# Antibody mutations at the surface of a Planctomycetaceae receiver domain

The target was the cyclic-phosphate processing Receiver domain-containing protein from Planctomycetaceae.

Target sequence: MRIYVDDERRAPTGWQQVRRPQEAIEFLKIGAVRELSLGNDARGTGDEVLRWIQEAVSTCDFDPPVIVVHTVNPAARNRLTNGIRTIQLMTECCCGAD

Starting antibody Fv, with heavy (HC) and light (LC) chains each numbered sequentially: VH: QVQLKQSGPGLVAPSQSLSITCTVSGFDFKDYGVSWVRQPPGKGLEWLGVIGPMGATLYNSALKSRLTISKDNSKSQVFLKMNSLQSEDTARYYCASPGPYYNIFDYWGQGTSVTVSA VL: DVLMTQSPLSLPVSLGDQASISCRSSQSNLSPNAVKYVEWYLQKPGQSPKLLIYKNSNRASGVPNRFSGSGSGTDFTLKISRVEAEDLGVYYCFQTLQDPETFGGGTKLEIK

All structures and binding changes came from a model's predictions for each variant, not from measurements.

## 1. HC I104W

HC I104W was predicted to impair binding. The isoleucine had only grazed target I30, G31 and A32. Tryptophan may have been too bulky for that space, but the variant could not be placed reliably on the target, and the parent sequence was kept.

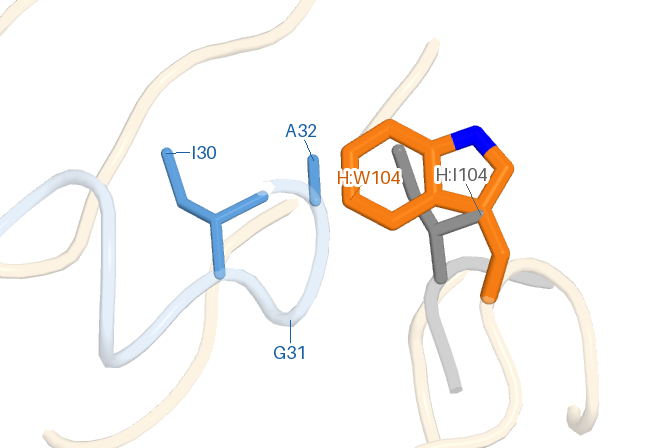
HC I104W overlaid on the parent pose near target I30, G31 and A32, with the old side chain gray, the new one orange and target residues blue. Each close-up shows one of several predicted models, with close polar atoms joined by dashes; the discussion ignores those that don't recur across predictions.

## 2. HC L58V / LC L30Q

The HC L58V / LC L30Q variant was a poorer predicted binder and was dropped. HC L58 had rested against target M1, while LC L30 had no stable target contact. Shortening HC L58 may have cost hydrophobic packing, though the new pose was uncertain and neither mutation was tested alone.

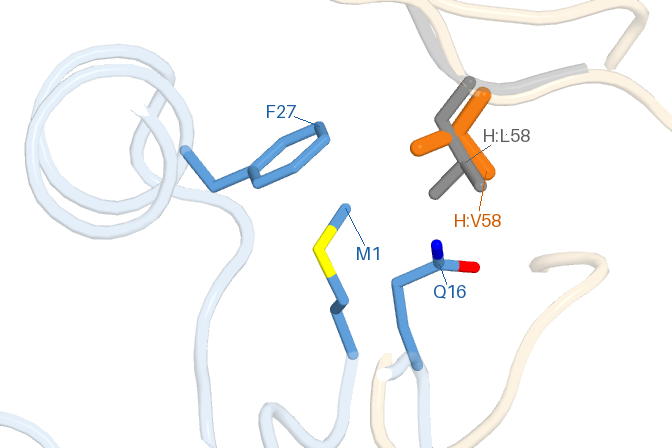
HC L58V overlaid on the parent pose, with target M1, Q16 and F27.

## 3. HC V50F / LC L97R

With HC V50F / LC L97R, predicted binding was reduced. HC V50 had packed against target I30, and LC L97 against target R2 and E35, with a backbone hydrogen bond to M1. Phenylalanine could have crowded the interface, or arginine could have repelled target R2. No dependable pose emerged to settle this, and the pair was discarded.

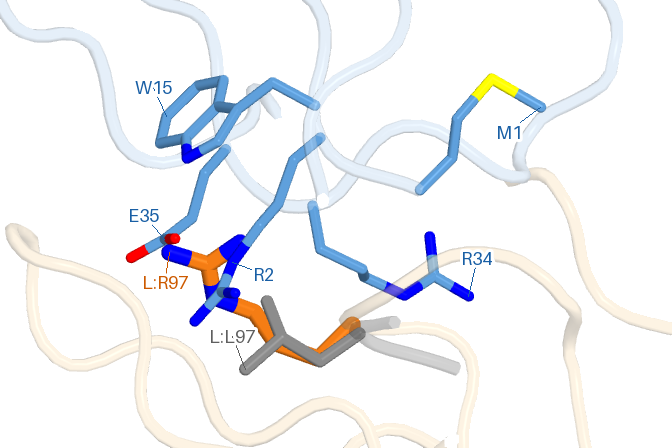
LC L97R overlaid on the parent pose, with target M1, R2, R34 and E35.

## 4. LC T96Y

LC T96Y was predicted to bind worse, so threonine stayed. It had hydrogen-bonded to target R34 and, backbone to backbone, to M1. The variant's placement was unclear, but a large ring plausibly could not replace a small polar group held so close to the target.

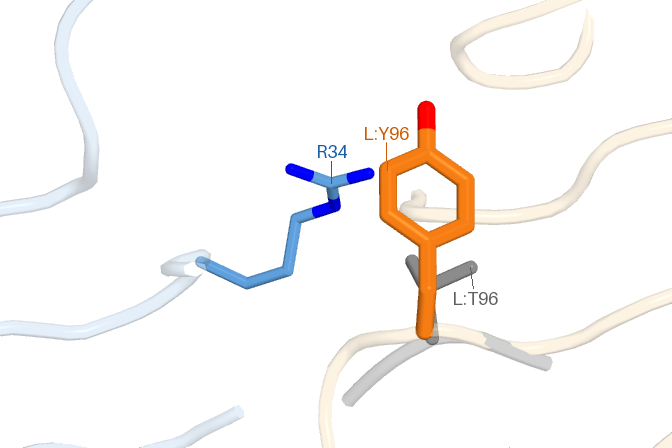
LC T96Y overlaid on the parent pose beside target R34.

## 5. LC L30V

LC L30V was predicted to improve binding and entered the parent sequence. Neither residue contacted the target consistently. Elsewhere, LC P32 gained packing against target V66, and LC T96 and L97 added contacts with target R34. Some contacts lapsed, including the hydrogen bond from LC Y37 to the R34 backbone. The benefit was probably indirect, perhaps through the shape of CDR-L1.

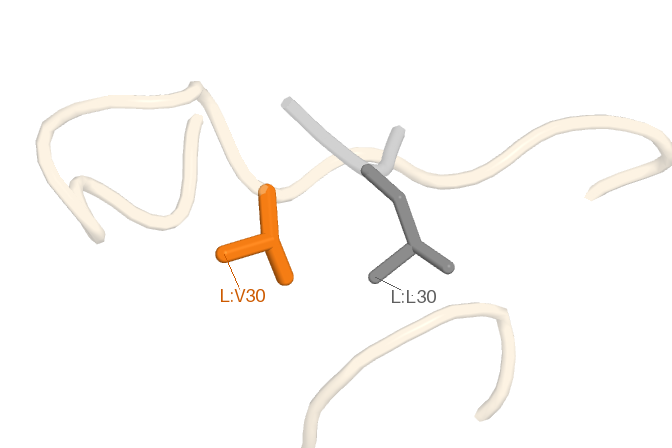
LC L30V with the parent overlaid on the new pose and no target residue close enough to draw.

## 6. HC P98I

HC P98I gave a far better predicted binder and was carried forward. Proline at this CDR-H3 position had scarcely reached target I30, whereas isoleucine packed against it. HC Y101 also gained a backbone hydrogen bond with target K29 and packing against target A56 and F62. A branched hydrophobic side chain likely suited the helical I30 surface, and removing proline may have let the loop settle closer.

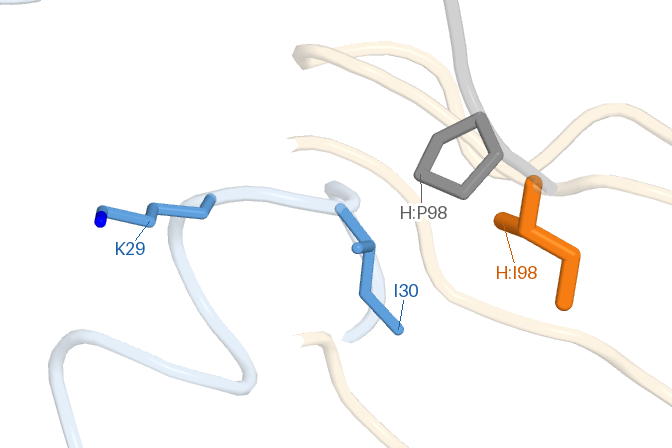
HC P98I beside target K29 and I30.

## 7. HC Y102K

Predicted binding was improved by HC Y102K, which joined the parent sequence. Tyrosine had hydrogen-bonded to the backbone of target D61, while lysine only brushed target I30, G31 and D61. These contacts did not explain the gain, although a positive charge may have suited the acidic loop carrying target D61 and D63.

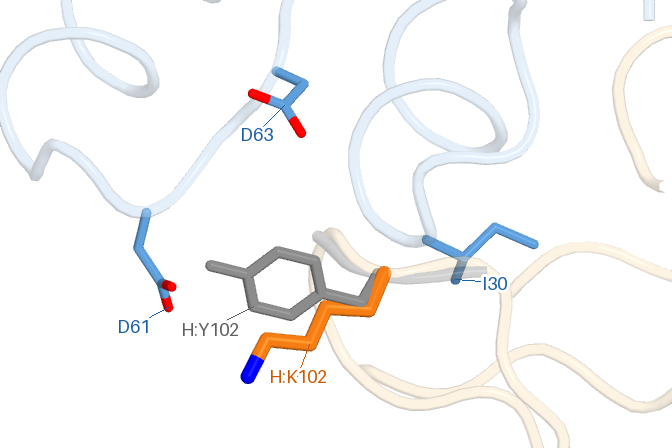
HC Y102K with target I30, D61 and D63.

## 8. LC D99S

LC D99S left predicted binding about the same and was not kept. Aspartate had packed against target M1, which serine hardly touched. A new hydrogen bond from the HC T57 backbone to target Q16 may have offset that loss.

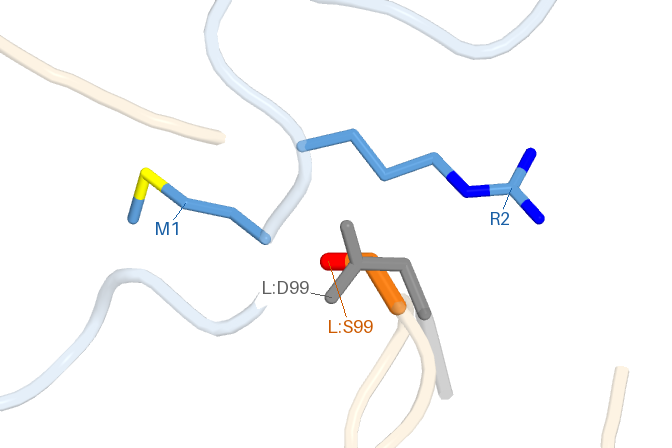
LC D99S near target M1 and R2.

## 9. HC G33F/N103L

HC G33F/N103L was predicted to impair binding severely and was rejected. Phenylalanine packed against target K29 and I30, where glycine had made little contact. However, HC N103 had formed a backbone hydrogen bond with target I30 and lain against G31 and A32, and leucine held no steady contact. The salt bridge between LC K55 and target D63 also disappeared. Either the added ring or the loss of asparagine could have displaced CDR-H3.

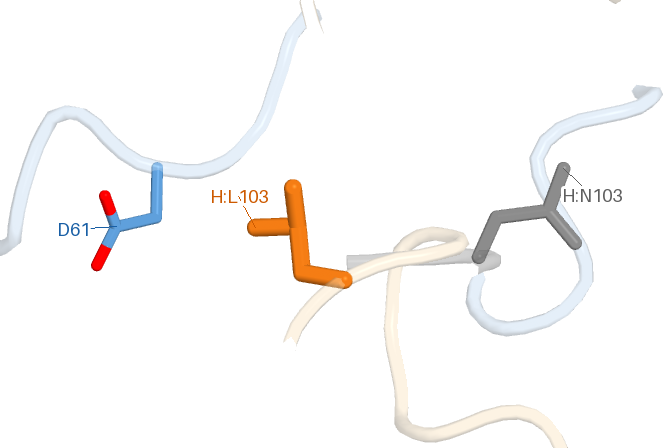
HC N103L near target D61, with the parent overlaid on the new pose.

## 10. LC P32R/A60F

The LC P32R/A60F variant was predicted to bind better and became the parent sequence. Arginine retained proline's packing against target V66 and added a backbone hydrogen bond to E35, possibly using the amide hydrogen that proline lacks. LC position 60 had no stable target contact before or after.

The pose shifted: HC A56 reached target E23, HC L58 reached target F27, and the HC Y59 backbone bonded to target Q16. Meanwhile, HC N103 lost its bond to target I30. LC P32R offered the more direct explanation, but neither mutation was isolated.

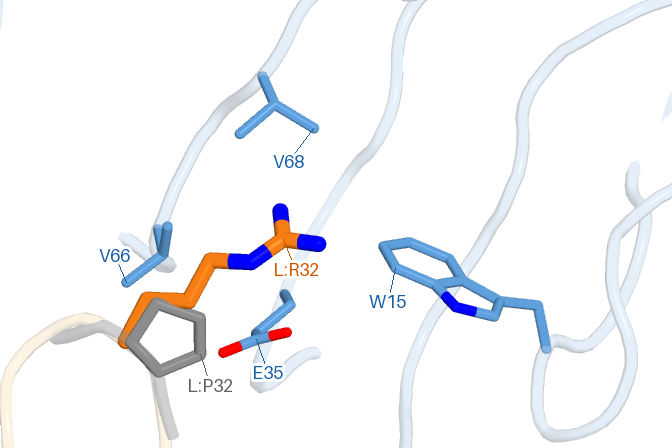
LC P32R near target W15, E35, V66 and V68, with the parent overlaid on the new pose.

## 11. HC M54A

Predicted binding was essentially unchanged by HC M54A, and methionine was retained. Both residues packed against target E26 and hydrogen-bonded to it through their backbone. The long side chain therefore seemed to contribute little at this CDR-H2 position.

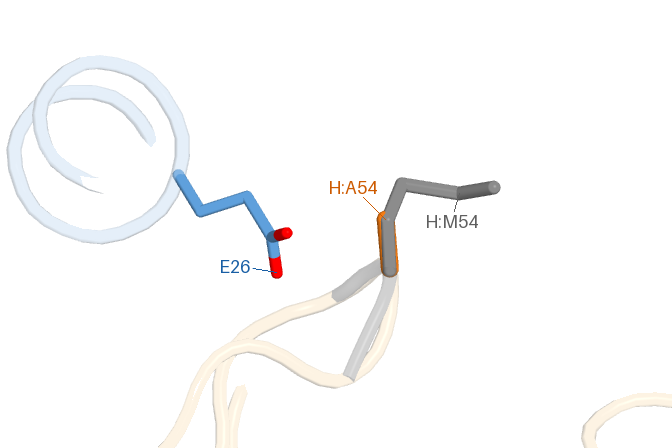
HC M54A beside target E26.

## 12. HC A56I

HC A56I was predicted to bind far worse, so alanine stayed. It had nestled against target E23, E26 and F27, with a backbone hydrogen bond to E26. Isoleucine kept only the E23 and F27 packing. The pose moved, HC G55 lost its bond to target E26, and HC L58 left target Q16 and F27. The branched side chain probably pushed CDR-H2 out of its close fit against the helix.

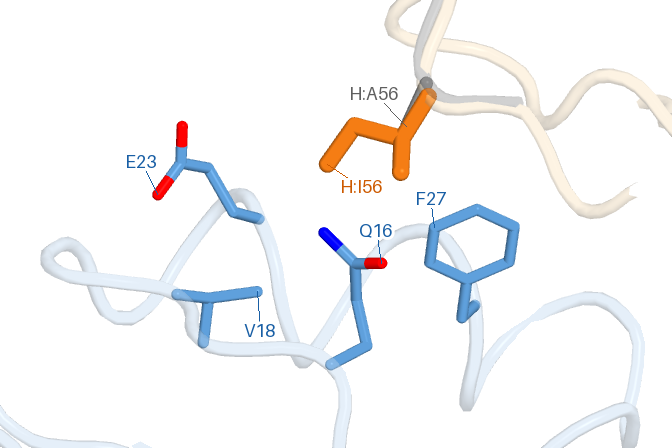
HC A56I near target Q16, V18, E23 and F27, with the parent overlaid on the new pose.

## 13. HC M54R/P100Q

HC M54R/P100Q made a poorer predicted binder and was set aside. Arginine preserved methionine's packing and backbone bond with target E26 but formed no salt bridge. Glutamine, like proline, only skimmed target K29 and I30. The contacts did not explain the decline, which could have come from either mutation.

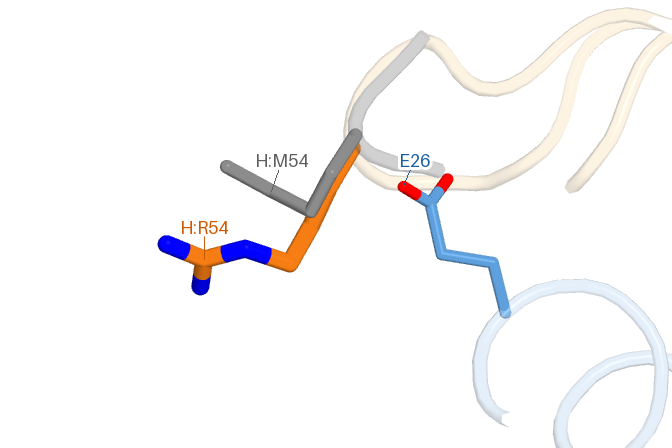
HC M54R beside target E26.

## 14. LC D99N

With LC D99N, predicted binding was about level, and the parent sequence stood. In the parent's pose, aspartate lay against target G14, W15 and Q16, hydrogen-bonding to Q16 and the G14 backbone. Asparagine instead packed against target M1 and Q16 and bonded to the R2 backbone, while HC Y59 lost its bond to target Q16. One set of contacts apparently substituted for the other.

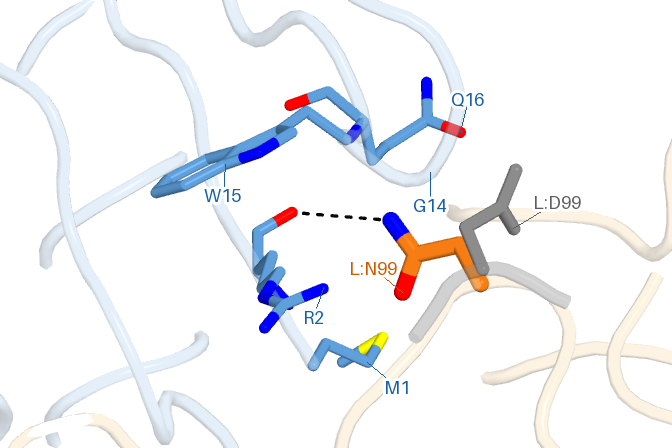
LC D99N with target M1, R2, G14, W15 and Q16.

## 15. LC D99H

LC D99H was predicted to bind about as well as the parent sequence and was not adopted. Histidine kept the hydrogen bonds to target G14 and Q16 but packed only against Q16, and the HC Y59 bond was again lost. A negative charge seemed unnecessary here.

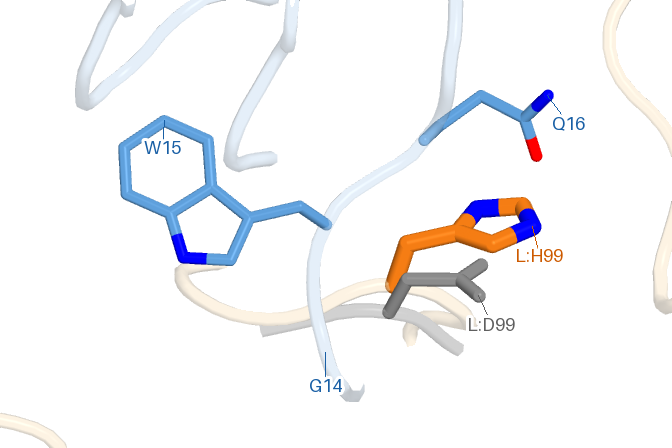
LC D99H with target G14, W15 and Q16.

## 16. HC P53H

HC P53H sharply reduced predicted binding and was discarded. Proline had packed against target E26 and I30, whereas histidine made only glancing contact with E26. LC D99 also lost its packing against target W15. Proline's compact ring probably both fitted the helix surface and supported the CDR-H2 turn.

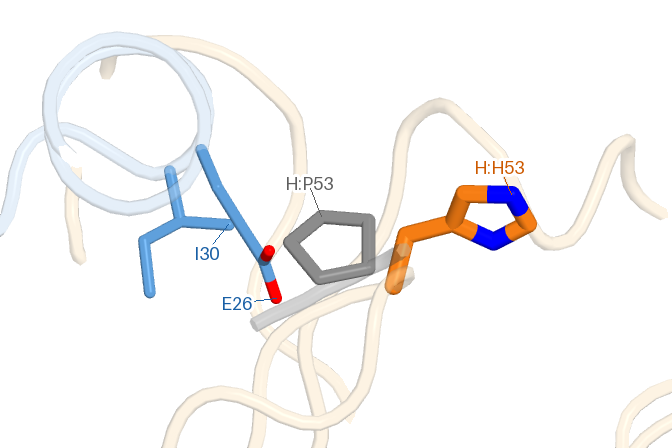
HC P53H beside target E26 and I30.

## 17. LC D99T

LC D99T made no appreciable difference to predicted binding, so aspartate remained. Threonine gave up aspartate's hydrogen bonds and only grazed target M1 and Q16. HC V50 gained packing against target M1, while HC Y59 and LC S31 lost their bonds to target Q16 and E35, respectively. The parent's extensive contacts at LC position 99 thus appeared dispensable.

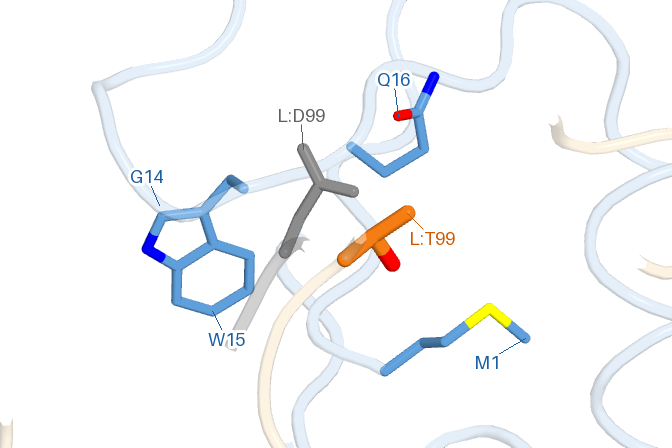
LC D99T with target M1, G14, W15 and Q16.

## The final design and what this target favored

The best design was variant 10, carrying HC P98I/Y102K and LC L30V/P32R/A60F. It was predicted to bind far better than the starting antibody, with a confidently modelled interface.

Final sequence: VH: QVQLKQSGPGLVAPSQSLSITCTVSGFDFKDYGVSWVRQPPGKGLEWLGVIGPMGATLYNSALKSRLTISKDNSKSQVFLKMNSLQSEDTARYYCASIGPYKNIFDYWGQGTSVTVSA VL: DVLMTQSPLSLPVSLGDQASISCRSSQSNVSRNAVKYVEWYLQKPGQSPKLLIYKNSNRFSGVPNRFSGSGSGTDFTLKISRVEAEDLGVYYCFQTLQDPETFGGGTKLEIK

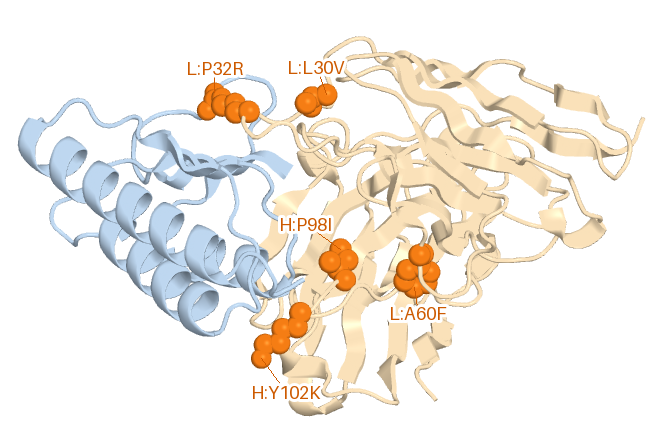
The final complex, with the target pale blue, the binder pale orange and side chains that differ from the start as orange spheres.

The predictions favored a close heavy-chain fit against the target helix bearing E26, F27, K29 and I30. That meant hydrophobic isoleucine at HC 98, compact proline at HC 53 and small alanine at HC 56, with the backbone of HC 54 to 56 bonding to target E26. Toward the target's acidic loop, the favored design had aromatic HC Y101 against target W52 and F62, lysine at HC 102 beside target D61, and LC K55 paired with target D63.

On the light chain, the predictions favored small, polar T96 and valine at position 30. The best design also kept LC L97 against target R2, R34 and E35, and had LC R32 near target E35 and V66, although that arginine was tested only together with LC F60. LC 99 tolerated every polar replacement tried, and HC 54 tolerated alanine.

The main thing to avoid was added bulk at close-fitting positions: larger residues at HC 53, HC 56, HC 104 and LC 96 each reduced predicted binding, most severely in CDR-H2.